Designing a minibinder against ribosomal protein bS6

A binder for the bacterial small ribosomal subunit protein bS6 must settle on a surface built largely of strands and loops, where nonpolar and aromatic side chains lie among charged ones. Covering nonpolar surface usually helps, but any polar group buried along with it loses its water and needs another partner. All structures and binding effects described here are computed, not measured.

Target sequence: MNLYEHTIVARQDTSPAQVKQLTEKYSKIVEKNEGEIVQTEDWGLLNLAYIIKKNKKGIYMHFKIKGPGKIIDELEKNEAIDKNLLRYMTVKVKKFNLEAKYFSKKDEYEKKEYKKEYNRD

Starting binder, 88 residues: GNYSSEEFIMALIKLQIDGEPEALRELIEMAPEFPEAEVTANDGSLTMEVEEDGTIDISISDKFGDIAAKISSEKDIEDLIKKYIKIQ

Here is the predicted structure of the unmutated complex.
Amino acid sequence: MNLYEHTIVARQDTSPAQVKQLTEKYSKIVEKNEGEIVQTEDWGLLNLAYIIKKNKKGIYMHFKIKGPGKIIDELEKNEAIDKNLLRYMTVKVKKFNLEAKYFSKKDEYEKKEYKKEYNRD
Amino acid sequence: GNYSSEEFIMALIKLQIDGEPEALRELIEMAPEFPEAEVTANDGSLTMEVEEDGTIDISISDKFGDIAAKISSEKDIEDLIKKYIKIQ
Repeated sequence: MNLYEHTIVARQDTSPAQVKQLTEKYSKIVEKNEGEIVQTEDWGLLNLAYIIKKNKKGIYMHFKIKGPGKIIDELEKNEAIDKNLLRYMTVKVKKFNLEAKYFSKKDEYEKKEYKKEYNRD
Repeated sequence: GNYSSEEFIMALIKLQIDGEPEALRELIEMAPEFPEAEVTANDGSLTMEVEEDGTIDISISDKFGDIAAKISSEKDIEDLIKKYIKIQ
């Protein structure tokens, strides 16, 4: 049994309902291929380092998966033809940290307009 | 260790999804704590191995090309980043 951290990035115009449907779609693929979804995270709408298929932003979804390697083959096969997705990535890991947060609220604030800065230090 | 698995995953995302070349530096700094990482993405892969003397063997394969390097100094990191930028 292997452990995987799998990330997919959807088009910026994907609705919350479509995000839920995508999460369910890929979760079912995992389960149908002798896998277990250990954890999912919706990282939300984030900037991309460069424009991908005319998207300046993408909606990130993250899955922690336990199971045989064939799960990853099946996921990527489906993701490669999914017009809702811009990117996907898989990392094989030795253990999970289920209490970790991959994106902080601080990162989101740094992507917004600066608030006015004053003499408080 | 000094680095969490979350920091390692974030650096991989910056590199493999966002294409941010400076993420290579972050990954190399973390490599001793994640010596057996195997990564696949849309059109590529990344592997890192840490030799007994601390040298880091890194291979990056993606749709833009293949890069391999042995990292034992800051100059090796700078050279790797330059190569990566050239193939993008």

Each mutant is built on the working design, the best binder up to that point, and compared with it. Mutations are always in the binder. The first working design is the starting binder, which has no reliably predicted placement on bS6.

The first mutant, p.Glu38Asp, shortens an acidic side chain in the binder's first strand, where no contacts can yet be assigned. Predicted affinity is maintained, and the working design stays as it is. Asp38 is modelled in a backbone-to-backbone hydrogen bond with target Lys92, which brings no evident advantage.

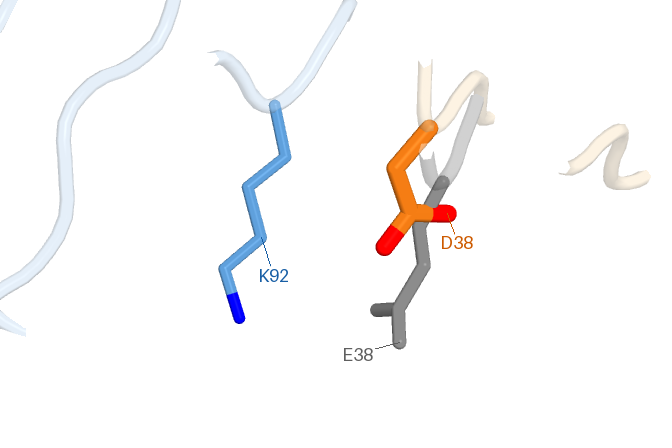
Close-up of p.Glu38Asp by target Lys92, with the old side chain gray, the new one orange and target residues blue. Only one of the repeated predictions is pictured each time, with dashes for its possible hydrogen bonds; a bond that most other predictions lack is treated as absent in the text.

Next, p.Glu6Trp and p.Leu12Trp put large aromatic rings on the first helix, replacing residues with no established partners. The predicted verdict on binding is neutral, and neither is kept. The mutant also lacks a dependable placement, so it says little about either position.

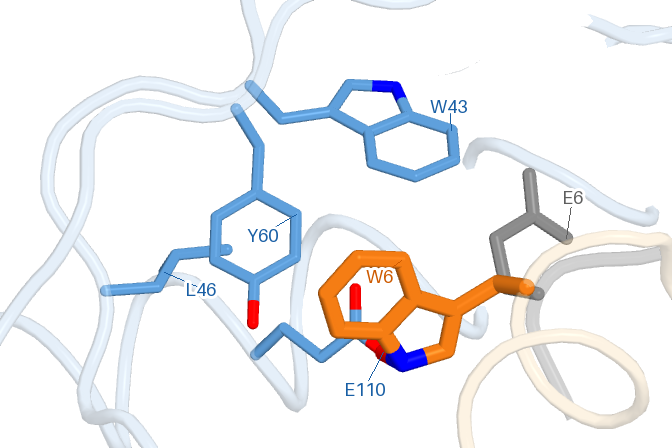
p.Glu6Trp near target Trp43, Leu46, Tyr60 and Glu110, with the old binder overlaid on the new pose.

With p.Ser5Gln, a small polar residue of the first helix, also without known contacts, becomes a longer amide. The call is that predicted binding is up, and this becomes the working design. Gln5 hydrogen-bonds to target Glu5 and the backbone of Lys95, and rests against Val93. Its reach probably lets it anchor this end of the helix, and the binder now has a defined placement.

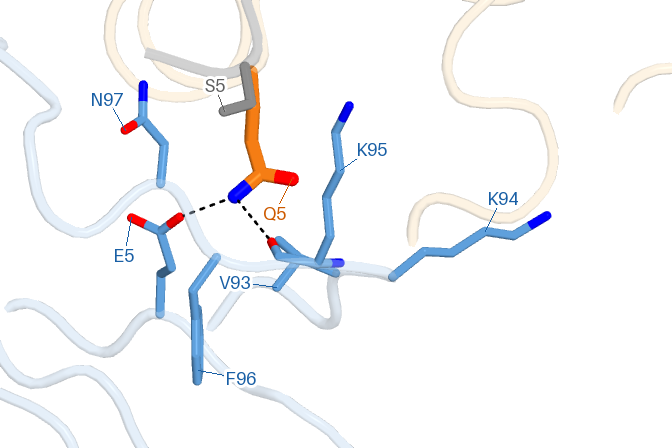
p.Ser5Gln among target Glu5, Val93, Lys94 and Lys95.

The pair p.Leu12Ile and p.Ile17Trp alters the same helix. Leu12 lies against target Met89 and Val91, and Ile17 against target Val9, Tyr60 and Arg87. Modelled affinity worsens sharply, and both are dropped. The binder no longer docks convincingly. Tryptophan may be too large for its spot, or isoleucine's branching near the backbone may spoil the fit at 12.

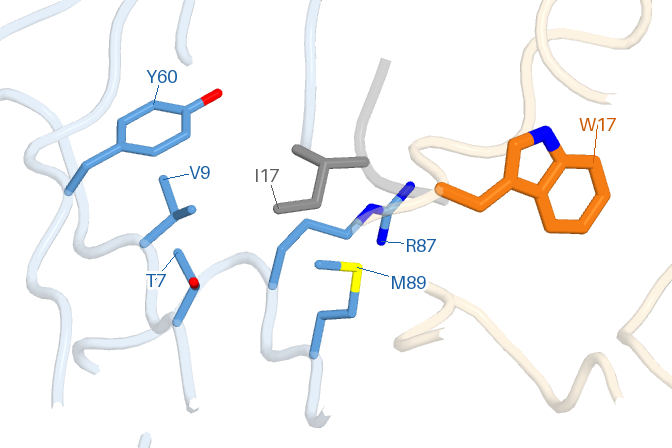
p.Ile17Trp overlaid on the earlier design's pose, near target Val9, Tyr60, Arg87 and Met89.

Another mutant combines p.Met10Phe and p.Asp18Gly. Met10 contacts target Tyr102 and Phe103, while Asp18 leans on target Ala49. The computed verdict is neutral, so the working design stands. Phe10 keeps target Phe103 and exchanges Tyr102 for Tyr109, and Gly18 only grazes target Ala49 and Tyr50. Both changes seem tolerated, though a gain could be masking a loss.

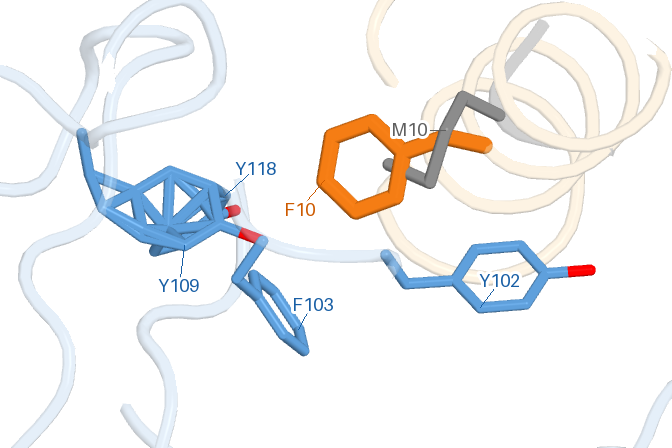
p.Met10Phe beside target Tyr102, Phe103, Tyr109 and Tyr118.

Next come p.Glu33Asn and p.Thr40Ser. Glu33, in the second helix, has no lasting contact with bS6. Thr40, in the first strand, hydrogen-bonds to target Glu76 and pairs its backbone with target Thr90. Predicted binding goes up, and both enter the working design. Ser40 keeps those bonds, and Asn33 stays off the interface. Nearby, binder Asp43 gains hydrogen bonding to target Tyr88 as binder Asn42 loses its packing there. That shift may contribute, but neither mutation can be credited alone.

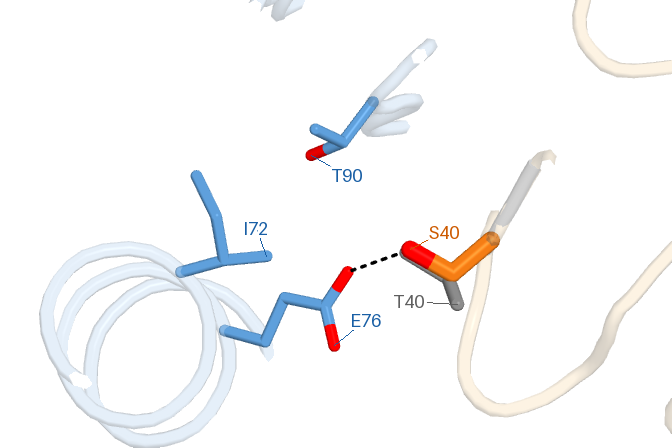
p.Thr40Ser with target Ile72, Glu76 and Thr90.

The mutations p.Gln5Val and p.Glu38Trp replace polar side chains with hydrophobic ones. Gln5 bonds to target Glu5 and Lys95, while Glu38 lies along target Lys92 and pairs with its backbone. Predicted affinity falls steeply, and the mutant is set aside. No reliable placement remains. Valine cannot make glutamine's side-chain hydrogen bonds, a plausible cause, although the bulky tryptophan may share the blame.

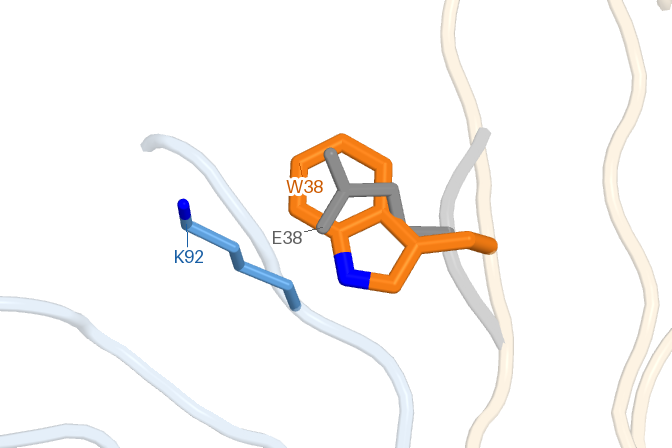
p.Glu38Trp by target Lys92, overlaid on the earlier design's pose.

In the mutant with p.Ile13Val and p.Val39Gln, the old Ile13 touches target Trp43, and the old Val39 sits on target Met89 and Val91. The predicted verdict is strongly unfavorable, and neither is carried forward. The binder's position becomes uncertain. One mutation trims a nonpolar contact and the other puts an amide against nonpolar surface, so either could be responsible.

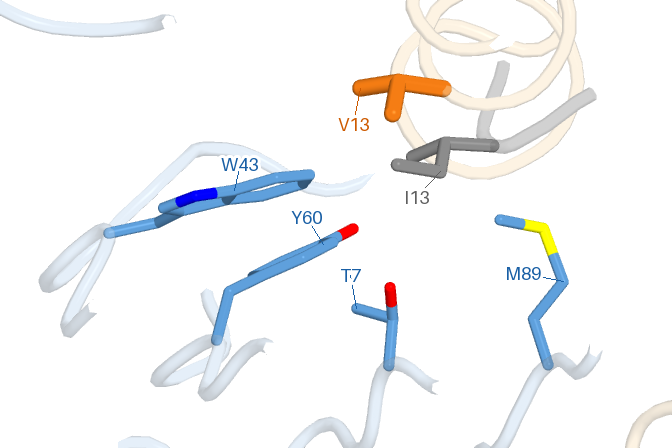
p.Ile13Val near target Thr7, Trp43, Tyr60 and Met89.

The mutation p.Glu38Asp returns, now in a docked binder whose Glu38 has both packing and backbone pairing with target Lys92. Computed binding is flat, and Glu38 stays. Aspartate loses the packing but keeps the backbone hydrogen bond, which suggests that the backbone matters more here than side-chain length.

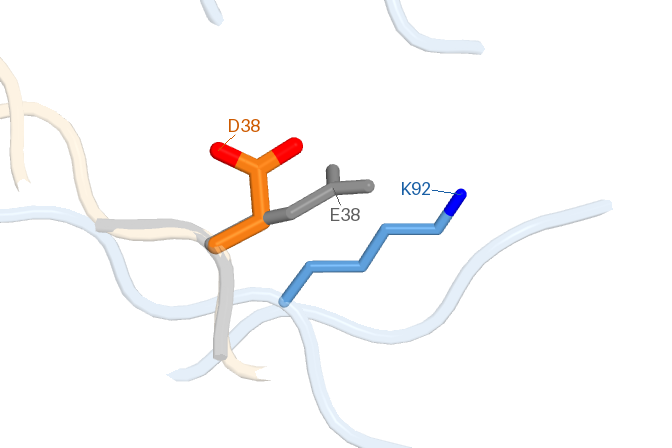
p.Glu38Asp next to target Lys92.

With p.Ile17Glu, an acid replaces a side chain nestled among target Thr7, Val9, Tyr60, Arg87 and Met89. Modelled affinity is much worse, so Ile17 is retained. The mutant has no trustworthy docked position. Even with Arg87 nearby, burying a carboxylate in this largely nonpolar spot probably costs too much. Together with the earlier tryptophan mutant, this suggests a preference for a medium-sized aliphatic residue.

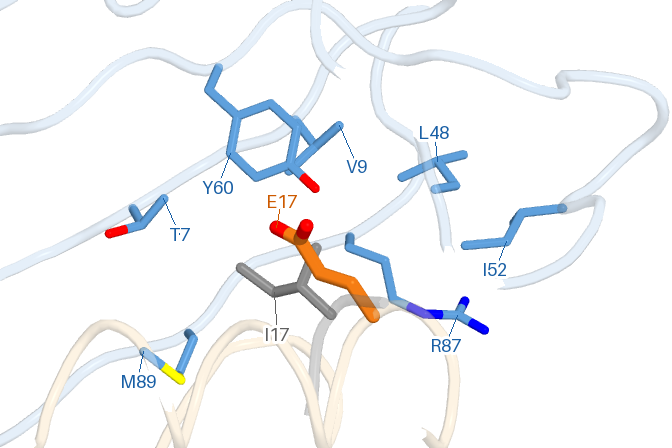
p.Ile17Glu overlaid on the earlier design's pose, among target Thr7, Val9, Tyr60, Arg87 and Met89.

The next mutant pairs p.Gln5Asn with p.Gly19Ala. Gln5 bridges target Glu5 and Lys95, and Gly19, in the loop after the helix, brushes target Tyr50. The predicted verdict is heavily unfavorable, and both are discarded. Asn5 only skims its former partners, and Ala19 makes no lasting contact. Binder Met10 loses target Tyr102 and binder Ile17 loses target Val9 and Arg87, despite new packing by binder Phe8 and Asn42. Asparagine is probably too short, as serine seems to be, though the loop may also need glycine's flexibility.

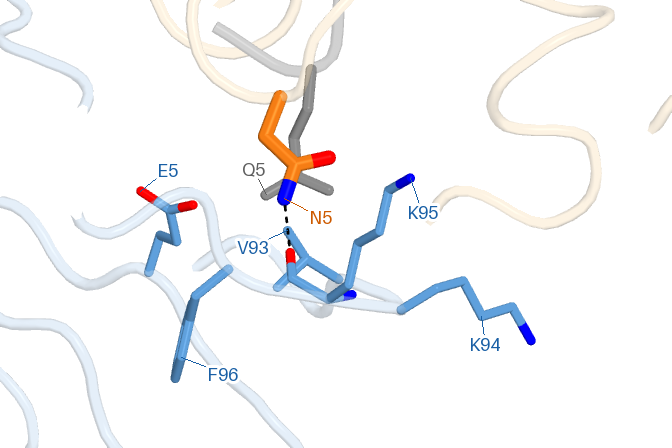
p.Gln5Asn near target Glu5, Val93 and Lys95.

Then p.Ile9Phe is combined with p.Ser40Thr. Ile9 presses against target Glu5 and Tyr102, while Ser40 bonds to target Glu76 and Thr90. Predicted binding is far down, leaving the working design unchanged. The complex no longer takes a dependable shape. An earlier design docks with threonine at 40, so crowding by the phenylalanine ring is the likelier explanation.

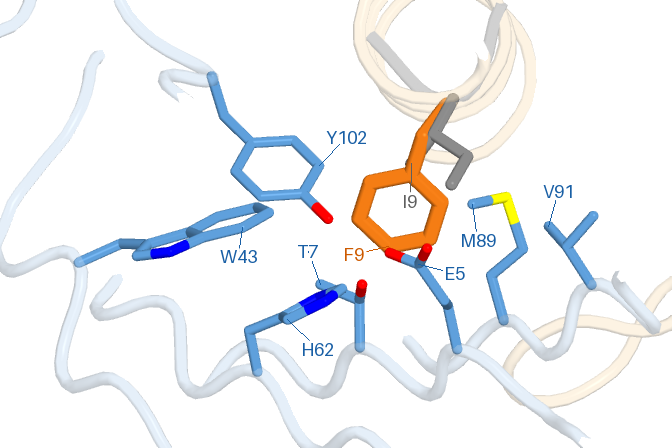
p.Ile9Phe overlaid on the earlier design's pose, near target Glu5, Trp43, His62, Val91 and Tyr102.

The mutation p.Gln16Met changes a helix residue that rests on target Met89. Predicted affinity improves greatly, and the mutant becomes the working design. Met16 keeps the same partner, but a flexible nonpolar chain presumably suits it better than an amide that needs hydrogen bonds. Packing also extends along the helix, with binder Glu6 reaching target Lys101, Ile9 reaching target Val91 and Met10 reaching target Trp43. Binder Asp43 loses its bonds to target Tyr88, so these appear dispensable.

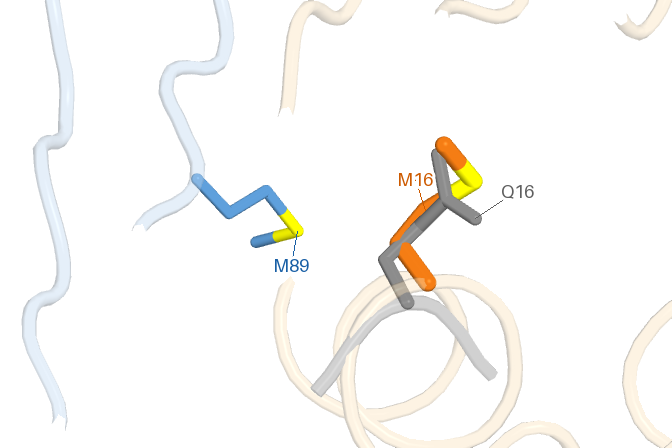
p.Gln16Met beside target Met89.

The pair p.Asn33Lys and p.Ser40Thr revisits Asn33, which is off the interface, and Ser40, bonded to target Glu76 and Thr90. The computed verdict is neutral, and neither is adopted. Lys33 finds no steady partner, and Thr40 makes the same bonds as serine. Either small hydroxyl side chain seems to serve, which cautions against attributing the earlier gain to serine itself.

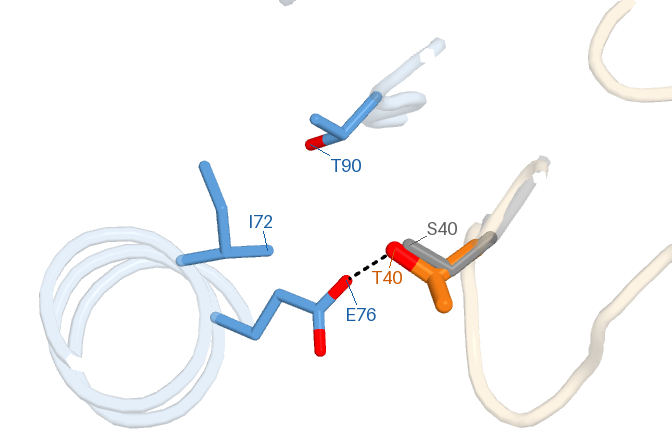
p.Ser40Thr with target Ile72, Glu76 and Thr90.

With p.Met10Asp, a short acid replaces the methionine lying among target Trp43, Tyr102 and Phe103. Modelled binding is sharply down, and Met10 stays. Asp10 hydrogen-bonds to the backbone of target Phe103 but gives up the aromatic packing, while binder Glu6 and Ile9 lose target Lys101 and Val91, respectively. Since the earlier phenylalanine mutant holds level, this position probably needs nonpolar bulk.

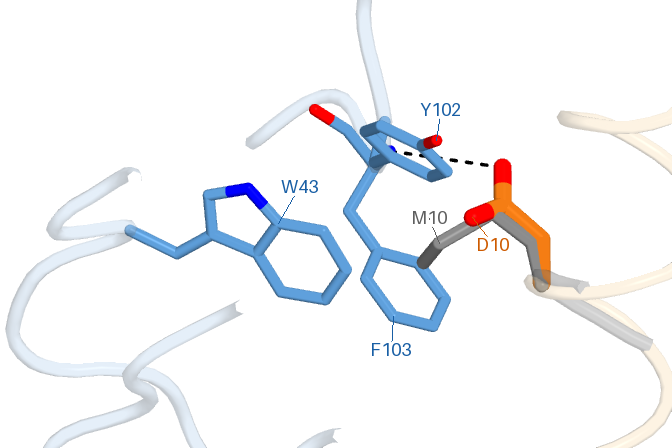
p.Met10Asp near target Trp43, Tyr102 and Phe103.

The mutation p.Glu7Asp shortens a first-helix residue with no persistent target contact. Predicted affinity worsens, so Glu7 is kept. Asp7 has no partner either, but neighboring binder Glu6 loses target Lys101. Aspartate favors helices less than glutamate does, so the effect may be indirect.

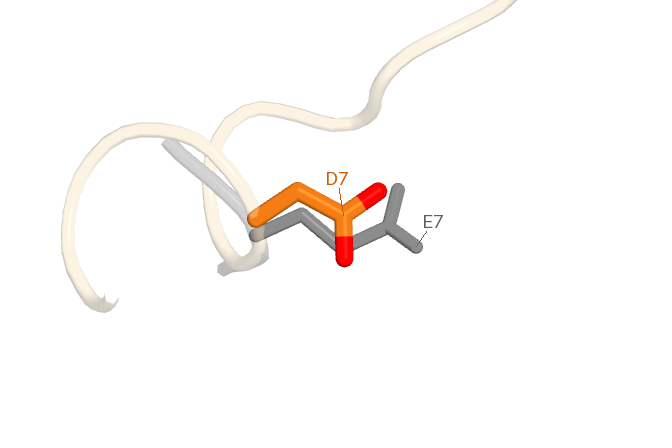
Close-up of p.Glu7Asp, with no target residue near enough to be drawn.

Another mutant carries p.Asn42Ser and p.Ile87Met. Asn42, in the loop after the first strand, lies against target Arg87 and Tyr88 and hydrogen-bonds to the latter's backbone. Binder Ile87, in the third helix, is off the interface. The predicted verdict is favorable, and both join the working design. Ser42 makes the same contacts as asparagine, and Met87 stays clear of bS6, so the contacts do not explain the gain.

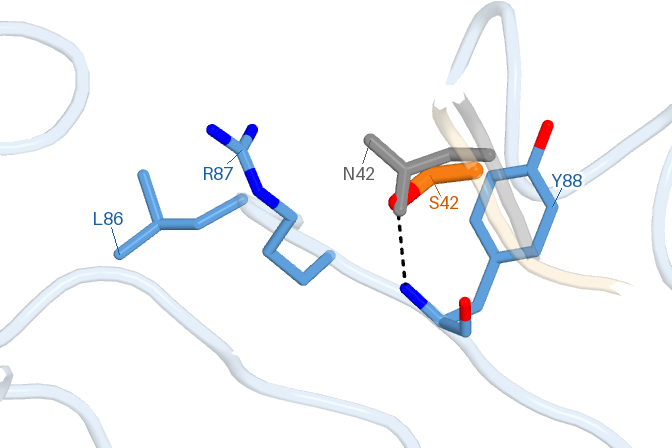
p.Asn42Ser beside target Leu86, Arg87 and Tyr88.

The mutations p.Ile13Phe and p.Ser40Tyr introduce aromatic rings. Ile13 touches target Trp43 and Met89, and Ser40 bonds to target Glu76 and Thr90. Computed binding drops steeply, and neither is kept. Phe13 adds a contact with target Thr7, but Tyr40 loses the bond to Glu76, retaining only the backbone pairing. Binder Glu6 and Met10 lose target Lys101 and Trp43, respectively. The missing bond, a helix nudged by the larger ring, or both could account for the drop.

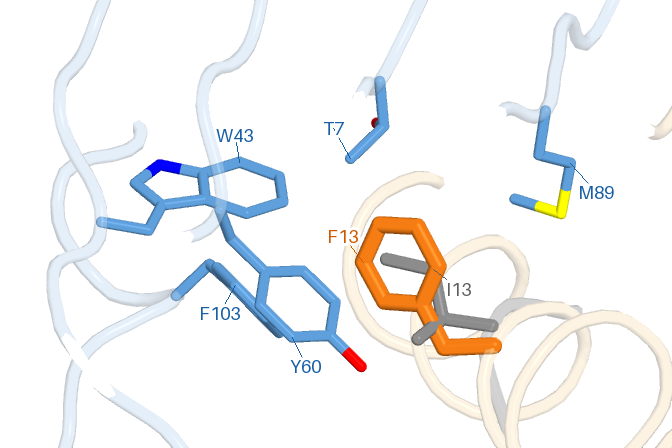
p.Ile13Phe among target Thr7, Trp43, Tyr60, Met89 and Phe103.

The best design overall carries p.Ser5Gln, p.Gln16Met, p.Glu33Asn, p.Thr40Ser, p.Asn42Ser and p.Ile87Met. It is predicted to bind far better than the starting binder, with a confidently modelled interface.

Final sequence: GNYSQEEFIMALIKLMIDGEPEALRELIEMAPNFPEAEVSASDGSLTMEVEEDGTIDISISDKFGDIAAKISSEKDIEDLIKKYIKMQ

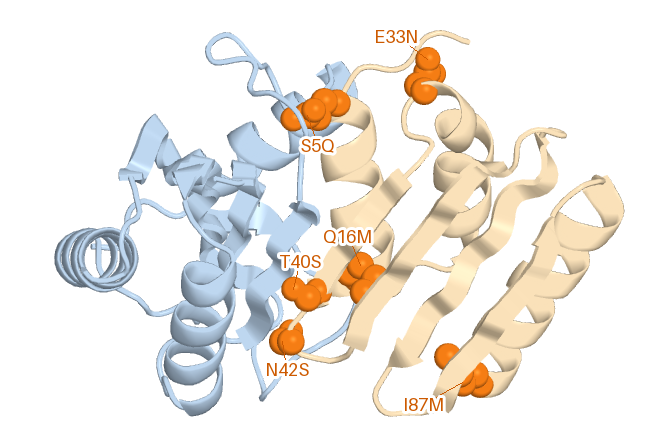
The whole final complex, with the target pale blue, the binder pale orange and the side chains that differ from the start as orange spheres.

The predictions favor a binder that lays a helix across the sheet of bS6 and pairs a strand alongside it. The helix wants glutamine at 5, long enough to bond with target Glu5 and the Lys95 backbone, and nonpolar bulk at 10 for target Trp43, Tyr102 and Phe103. Medium-sized nonpolar side chains at binder 9, 12, 13, 16, 17 and 39 cover the patch around target Met89 and Val91. Methionine at 16 and glutamine at 5 are the best-supported gains, since each is tested alone.

The strand and following loop pair binder backbone at 38, 40 and 42 with target Lys92, Thr90 and Tyr88. Either acid serves at 38, and serine or threonine at 40 reaches target Glu76. In the final model, binder Asp43 also forms a salt bridge with target Arg87, though it is never varied.

The predictions argue against acids at binder 10 and 17 and against aspartate at 7. On weaker evidence from paired mutations, they also disfavor shorter side chains at 5, a polar residue at 39, and aromatic rings at 9, 13, 17, 38 and 40.